Researcher: The target is a nitrogen fixation protein from Acetobacteraceae.

Target sequence: MTARPGAAASAASRRDEGARPAAAPAPRPPRMAAGATLCPSVSGDPRNAPVIIGVVGEGGVVANLPTPIPLTPGMRARIGGTPEARFRLAGPCAERHCAHWKDAACSLIGRMQEAVAGFVEPREPGAAVPRCGIRAACRWWVQLGPEACHTCPHVHYNPSV

Starting minibinder: MERVFRLRFPSEEALDDFLLEAVQYYAEHIDPAGSGVDIELLPKGPGEGRPTVTIRADRITPEVEALVRMAREAARQ

Computed backbone of the complex, before any changes:
Amino acid sequence: MTARPGAAASAASRRDEGARPAAAPAPRPPRMAAGATLCPSVSGDPRNAPVIIGVVGEGGVVANLPTPIPLTPGMRARIGGTPEARFRLAGPCAERHCAHWKDAACSLIGRMQEAVAGFVEPREPGAAVPRCGIRAACRWWVQLGPEACHTCPHVHYNPSV
Amino acid sequence: MERVFRLRFPSEEALDDFLLEAVQYYAEHIDPAGSGVDIELLPKGPGEGRPTVTIRADRITPEVEALVRMAREAARQ
């Protein structure tokens, strides 16, 4: 998954501006490429450079972590199954190389929003969103803002599709 | 008021074990949706010596104390 040029202005992350002017020496999360956006729902395949951003809880609803944690080879070896079955994983958005990429955008989050509409009550405009460690760089956030974040906990990875 | 705990681990394996248990513990016992405890787990790899974790919490609760004890046990190995 890779960043798209059309999202350059939205890619100016408060946390990771590491591509352009040198930022202050404050501690930083794992470095993202300049202009890169993140898919909040990738598999644990090492090629996705996955980070753990949440844990699958009761009813399949994801509980977000406040800080992303890299999924290292050592962690993968210890999990004993598919990491994405237990954790919400994020990694670079593949954009045009992703099966869900349509019309210069990720089509998955919109379809998931429609799919959960019958199970999740609509929220008032401006309702608080869960904390998220990757929000500033998240593909779904860039495309739909808070509505994506209200949908996201109810989406789970399905490798069959 | 923030509380900060810094732990050094004897190996990357010990840090990995702790982190997997810690994220699971967080999801089961600490409310990430803004209920009042703001916890950050900031791991650092061996590129700066031994692997470490910094745990930041906005207040100390029994759950935060349990998380820090888990980290201390894993760090002692």

Modeller: All structures and outcomes here are computed, not measured, so real binding may differ.

Researcher: In the binder's first helix, E13 rests against the target's R78. What does E13->Y do?

Modeller: It is predicted to impair binding severely. The model cannot place the binder with confidence, so new contacts are unknown. A negative charge beside that arginine may matter. The starting design remains our template.

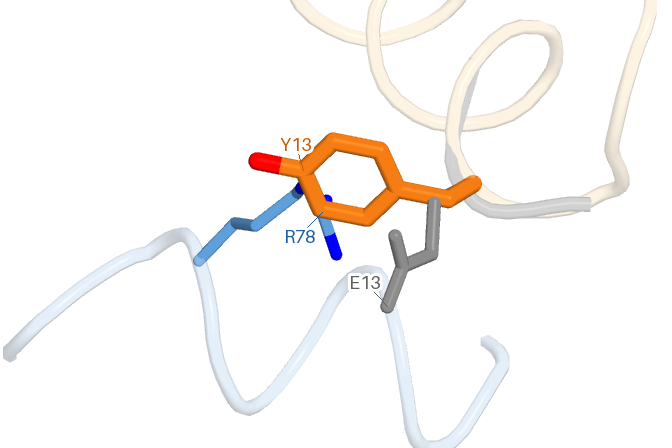
E13->Y is overlaid on the earlier pose near R78, with the old side chain gray, the new one orange and target residues blue. Here and below, any dashes link polar atoms that lie close in one sampled model; the text goes by what most predictions agree on, which may be fewer bonds.

Researcher: D17, a turn along that helix, forms a salt bridge with the target's R78. What about D17->E?

Modeller: Predicted binding is essentially unchanged, so the template stays. E17 keeps the bridge, although the binder's E13 loses its packing against R78. This position seems to accept either length of acidic side chain.

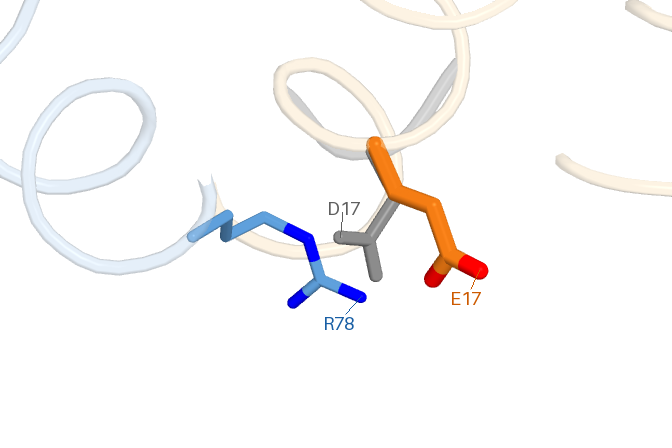
D17->E is shown with the target's R78.

Researcher: Suppose we pair E13->R, beside the target's R78, with V23->H. V23 sits in the same helix, against the target's V55, L65 and F87.

Modeller: That design is far less likely to bind, by the model. The binder adopts a different pose, where R13 has no stable contact and H23 retains only L65. Repulsion between arginines and a polar ring on a hydrophobic patch could each contribute.

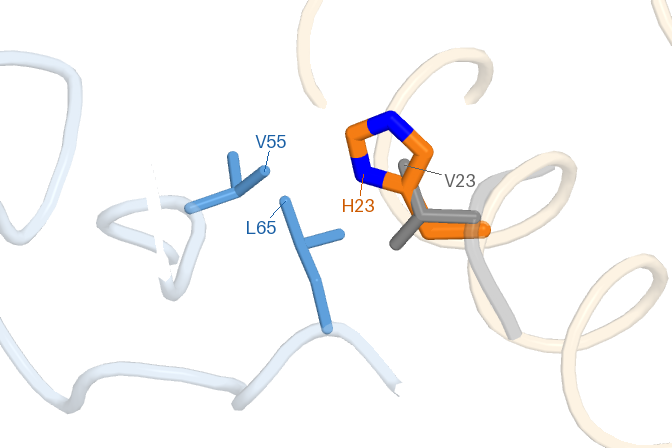
V23->H appears with the target's V55 and L65, the old binder overlaid on the new pose.

Researcher: Next are D38->Q and L41->S. D38, in a loop, makes a salt bridge with the target's R131, while L41, in the second strand, leans on the target's I69.

Modeller: Together they are predicted to impair binding. Q38 only grazes the target's T67, and S41 its P70, though the binder's L19 picks up I69. Losing the bridge, the leucine's hydrophobic bulk or both may be responsible.

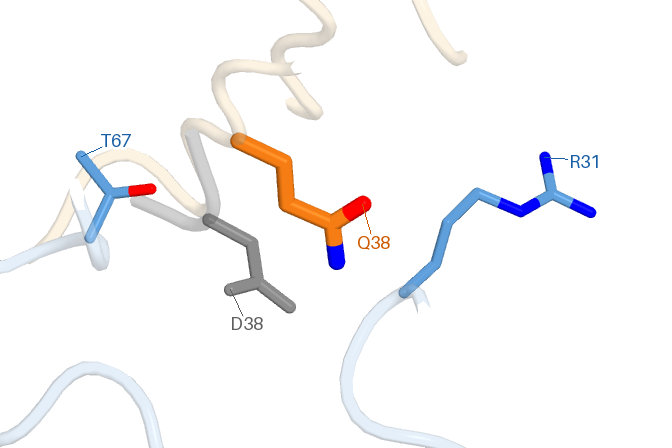
D38->Q appears with the target's R31 and T67, the old binder overlaid on the new pose.

Researcher: What about R72->E in the binder's second helix? R72 has no consistent contact with the target.

Modeller: The design is about as likely to bind as the template, by the model, and is not kept. E72 also makes no lasting contact, which probably explains why reversing the charge matters so little.

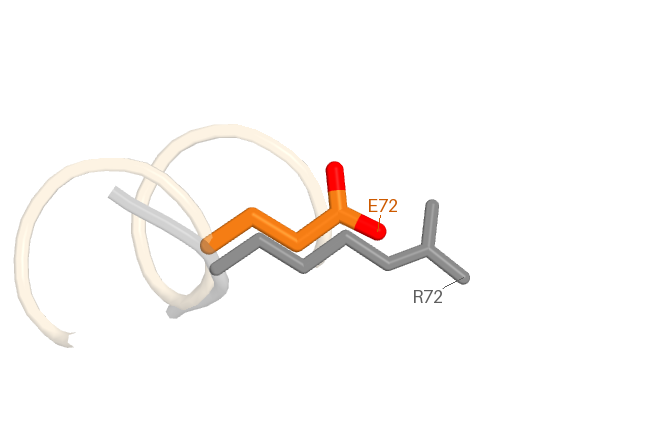
R72->E is shown with no target residue near enough to draw.

Researcher: Y26, in the first helix, lies against the target's L65 and P66. How does Y26->F fare with L41->Y, which replaces the leucine touching I69?

Modeller: The model expects the pair to impair binding. The pose shifts, leaving F26 on P66 alone and Y41 on the target's P70. The binder's L19 and V23 gain contacts, but E13 and D17 stop packing against R78, and L20 leaves the target's F87. Either substitution might displace the helix.

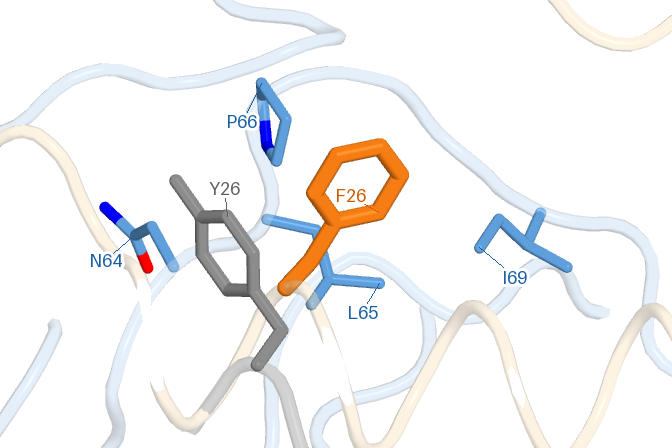
Y26->F is shown with the target's N64, L65, P66 and I69.

Researcher: And E13->L, putting leucine where glutamate meets the target's R78?

Modeller: Binding is predicted to be greatly impaired, and no reliable pose emerges. Leucine is close to glutamate in size, which suggests that tyrosine's bulk was not the whole problem and that the charge matters.

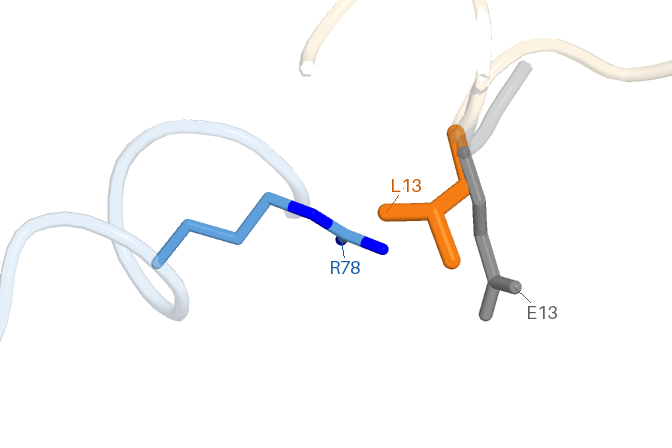
E13->L is overlaid on the earlier pose beside the target's R78.

Researcher: Q24, in the first helix, brushes the target's V55 and R86. What if Q24->F comes with L41->R, at the I69 contact?

Modeller: By the model, this binder is much less likely to bind. In a shifted pose, F24 settles against the target's V55, R86 and F87, R41 hardly reaches its T72, and the binder's L19 gains I69. Trading leucine for a charged residue may outweigh the new aromatic packing, but neither substitution is isolated.

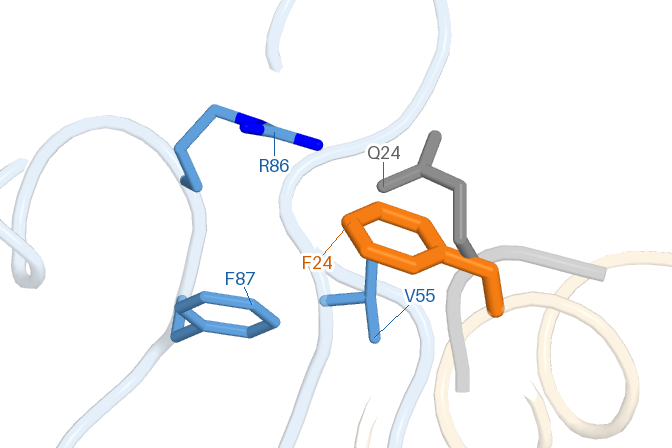
Q24->F is shown with the target's V55, R86 and F87.

Researcher: Consider E13->W, next to the target's R78, with A27->S. A27 is a first-helix residue touching the target's V55.

Modeller: A large impairment of binding is predicted, with the binder's placement left uncertain. The earlier substitutions at 13 suggest that losing glutamate could be enough, so we learn little about serine at 27.

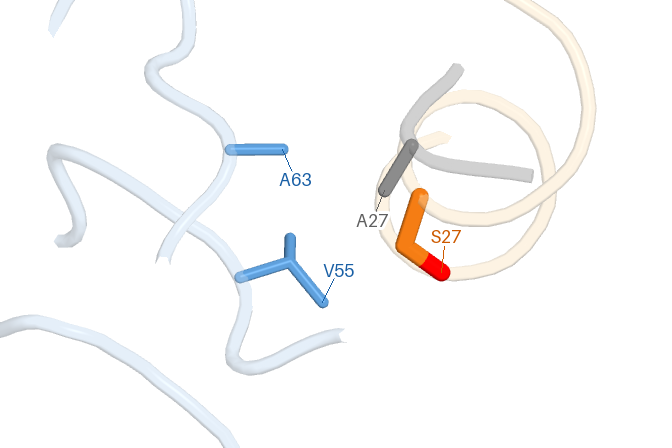
A27->S is overlaid on the earlier pose with the target's V55 and A63.

Researcher: In the second strand, I39 lightly touches the target's P66 and T67, and E40 skims T67. What happens with I39->V and E40->Q?

Modeller: They are predicted to improve binding, and both enter the template. V39 keeps a faint contact with P66, while Q40 now packs against T67. A smaller branched residue and a neutral amide may let the strand sit closer to this target loop, though the credit cannot be divided.

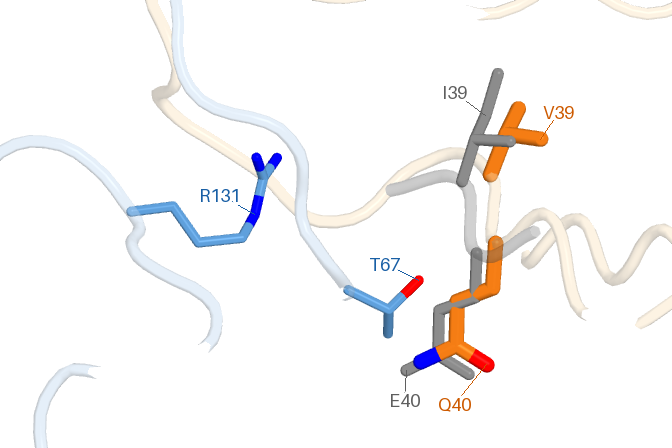
I39->V and E40->Q are shown with the target's T67 and R131.

Researcher: On that template, take L20->F and L42->N. The helix residue L20 nestles among the target's M75, I79 and F87, and the strand residue L42 just reaches T67.

Modeller: The result is less likely to bind, by the model. The pose moves, F20 exchanges F87 for R78, and N42 has no persistent contact. Despite new backbone hydrogen bonds to R78 and R131, the binder's D16, D17 and V23 each lose some packing. The ring may be too large for leucine's place, although N42 could also contribute.

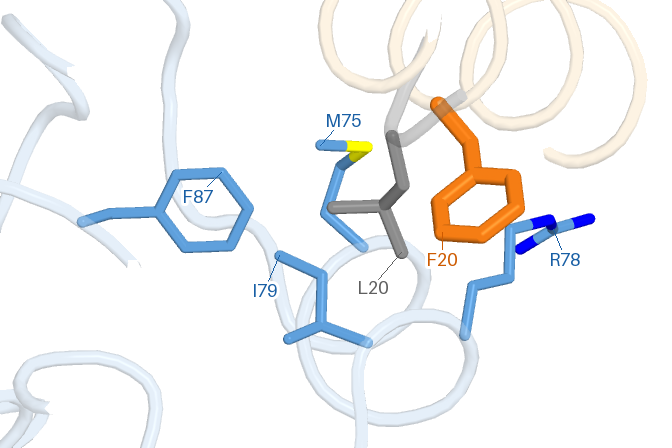
L20->F is shown with the target's M75, R78, I79 and F87.

Researcher: In the present template, E13 both touches the target's R78 and forms a salt bridge with it. How does E13->Y do here?

Modeller: Again it is predicted to impair binding heavily, with no trustworthy pose. Tyrosine cannot supply that charge pairing, and the altered strand apparently does not compensate.

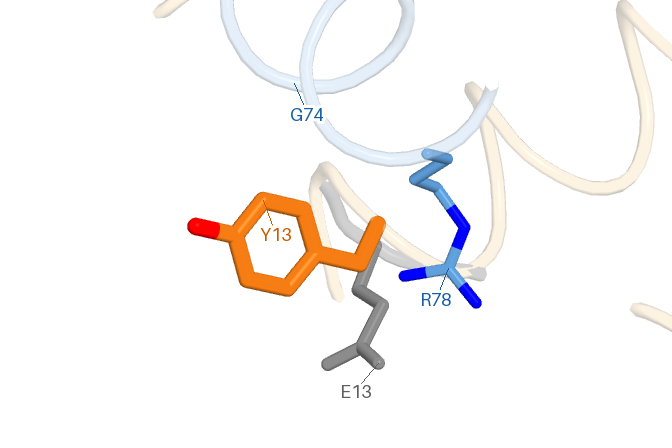
E13->Y is overlaid on the earlier pose near the target's G74 and R78.

Researcher: D38 now has only slight contact with the target's R131, as L42 does with T67. What about D38->N with L42->Y?

Modeller: This design is more likely to bind, by the model, and becomes the template. N38 packs against R131 and Y42 against T67. The binder's Q40 gains P66, and its P43 takes over I69 from L41, whose backbone now hydrogen bonds to T67. The pair seems to seat the strand more fully along the target's loop.

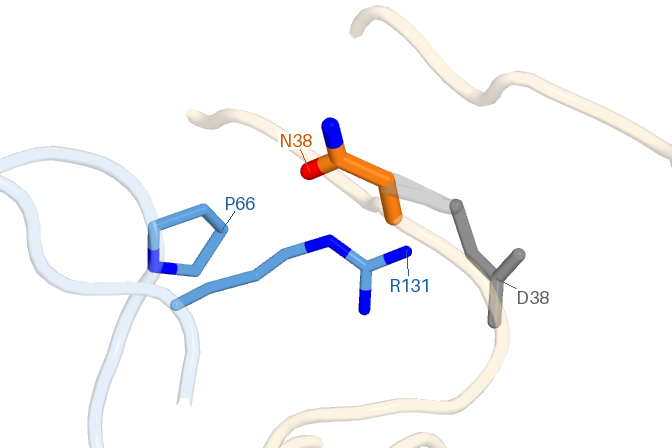
D38->N is shown with the target's P66 and R131.

Researcher: D31, late in the binder's first helix, has a salt bridge with the target's R131. What does D31->L bring?

Modeller: The prediction is improved binding, so it joins the template. L31 rests on the target's A63. R131 loses the bridge and a backbone hydrogen bond with the binder's G34, but gains a bond to the backbone of V37. Hydrophobic contact may be worth more here than an ion pair, particularly when backbone can still engage the arginine.

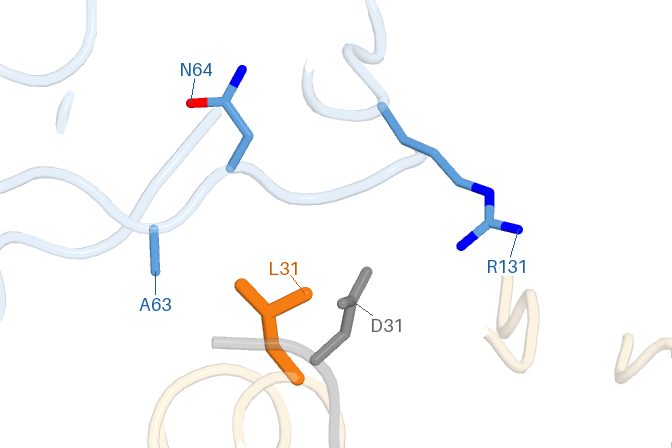
D31->L is shown with the target's A63, N64 and R131.

Researcher: What about L41->Y alone, now that the backbone of L41 bonds to the target's T67?

Modeller: The model makes it far less likely to bind. Y41 lies against I69, but the pose shifts, the T67 bond disappears, and the binder's G36, V37 and N38 all release R131. The ring probably pulls the strand and preceding loop out of position.

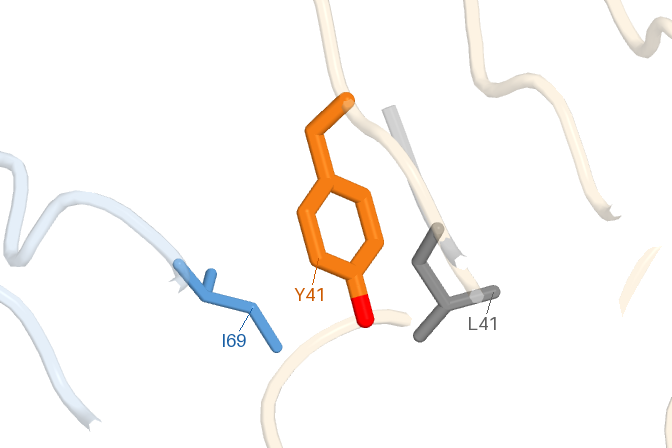
L41->Y appears with the target's I69, the old binder overlaid on the new pose.

Researcher: Then A27->L, where alanine meets the target's V55?

Modeller: That is predicted to impair binding. L27 touches the target's V55 and G57, and the binder's L20 gains R78, but L31 loses A63 and P43 loses I69. The extra bulk may hold the binder away from those partners.

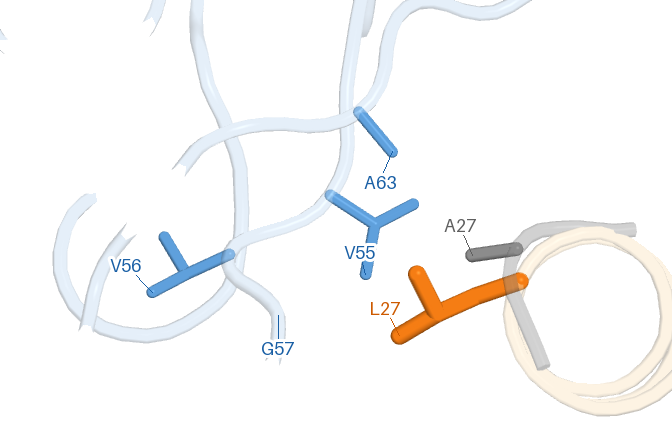
A27->L is shown with the target's V55, V56, G57 and A63.

Researcher: D16, in the first helix, hydrogen bonds to the target's T72 and sits against G74 and M75. How does D16->Y fare?

Modeller: Its predicted binding is severely impaired, and the model finds no dependable pose. Tyrosine may be too large to fit there and preserve the hydrogen bond.

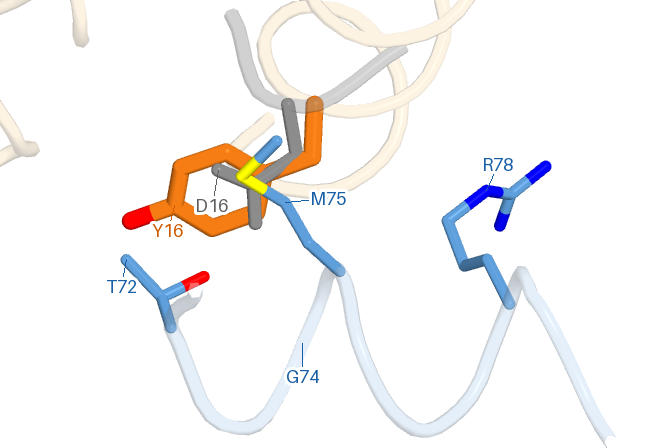
D16->Y is shown with the target's T72, G74, M75 and R78.

Researcher: Which design is best overall?

Modeller: The template carrying D31->L, D38->N, I39->V, E40->Q and L42->Y. By the model, it is far more likely to bind than the start, and its interface is confidently predicted.

Final sequence: MERVFRLRFPSEEALDDFLLEAVQYYAEHILPAGSGVNVQLYPKGPGEGRPTVTIRADRITPEVEALVRMAREAARQ

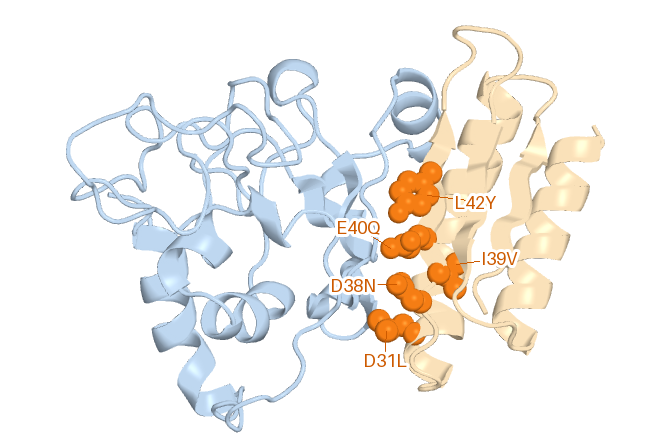
The final complex has the target in pale blue, the binder in pale orange and the changed side chains as orange spheres.

Researcher: What does this target want from a binder?

Modeller: The predictions favor a helix with glutamate at 13 and either acid at 17 facing the target's R78, plus a compact hydrogen-bonding aspartate at 16 for T72. The binder's L19, L20, V23, Y26, small A27 and L31 cover the target's hydrophobic face, which includes V55, A63, L65, M75, I79 and F87.

Beside the helix, they favor a neutral loop meeting the target's R131 through N38 and the backbone of G36 and V37. The binder's strand, from V39 to P43, follows the target's T67 and I69, with Q40 and Y42 packing and L41 supplying a backbone hydrogen bond.

The predictions argue against removing the acid at 13, adding bulk at 16 or 27, or replacing L41, especially with tyrosine. Aromatics at 20 or 24 and histidine at 23 also look unfavorable, though these appear only alongside other substitutions.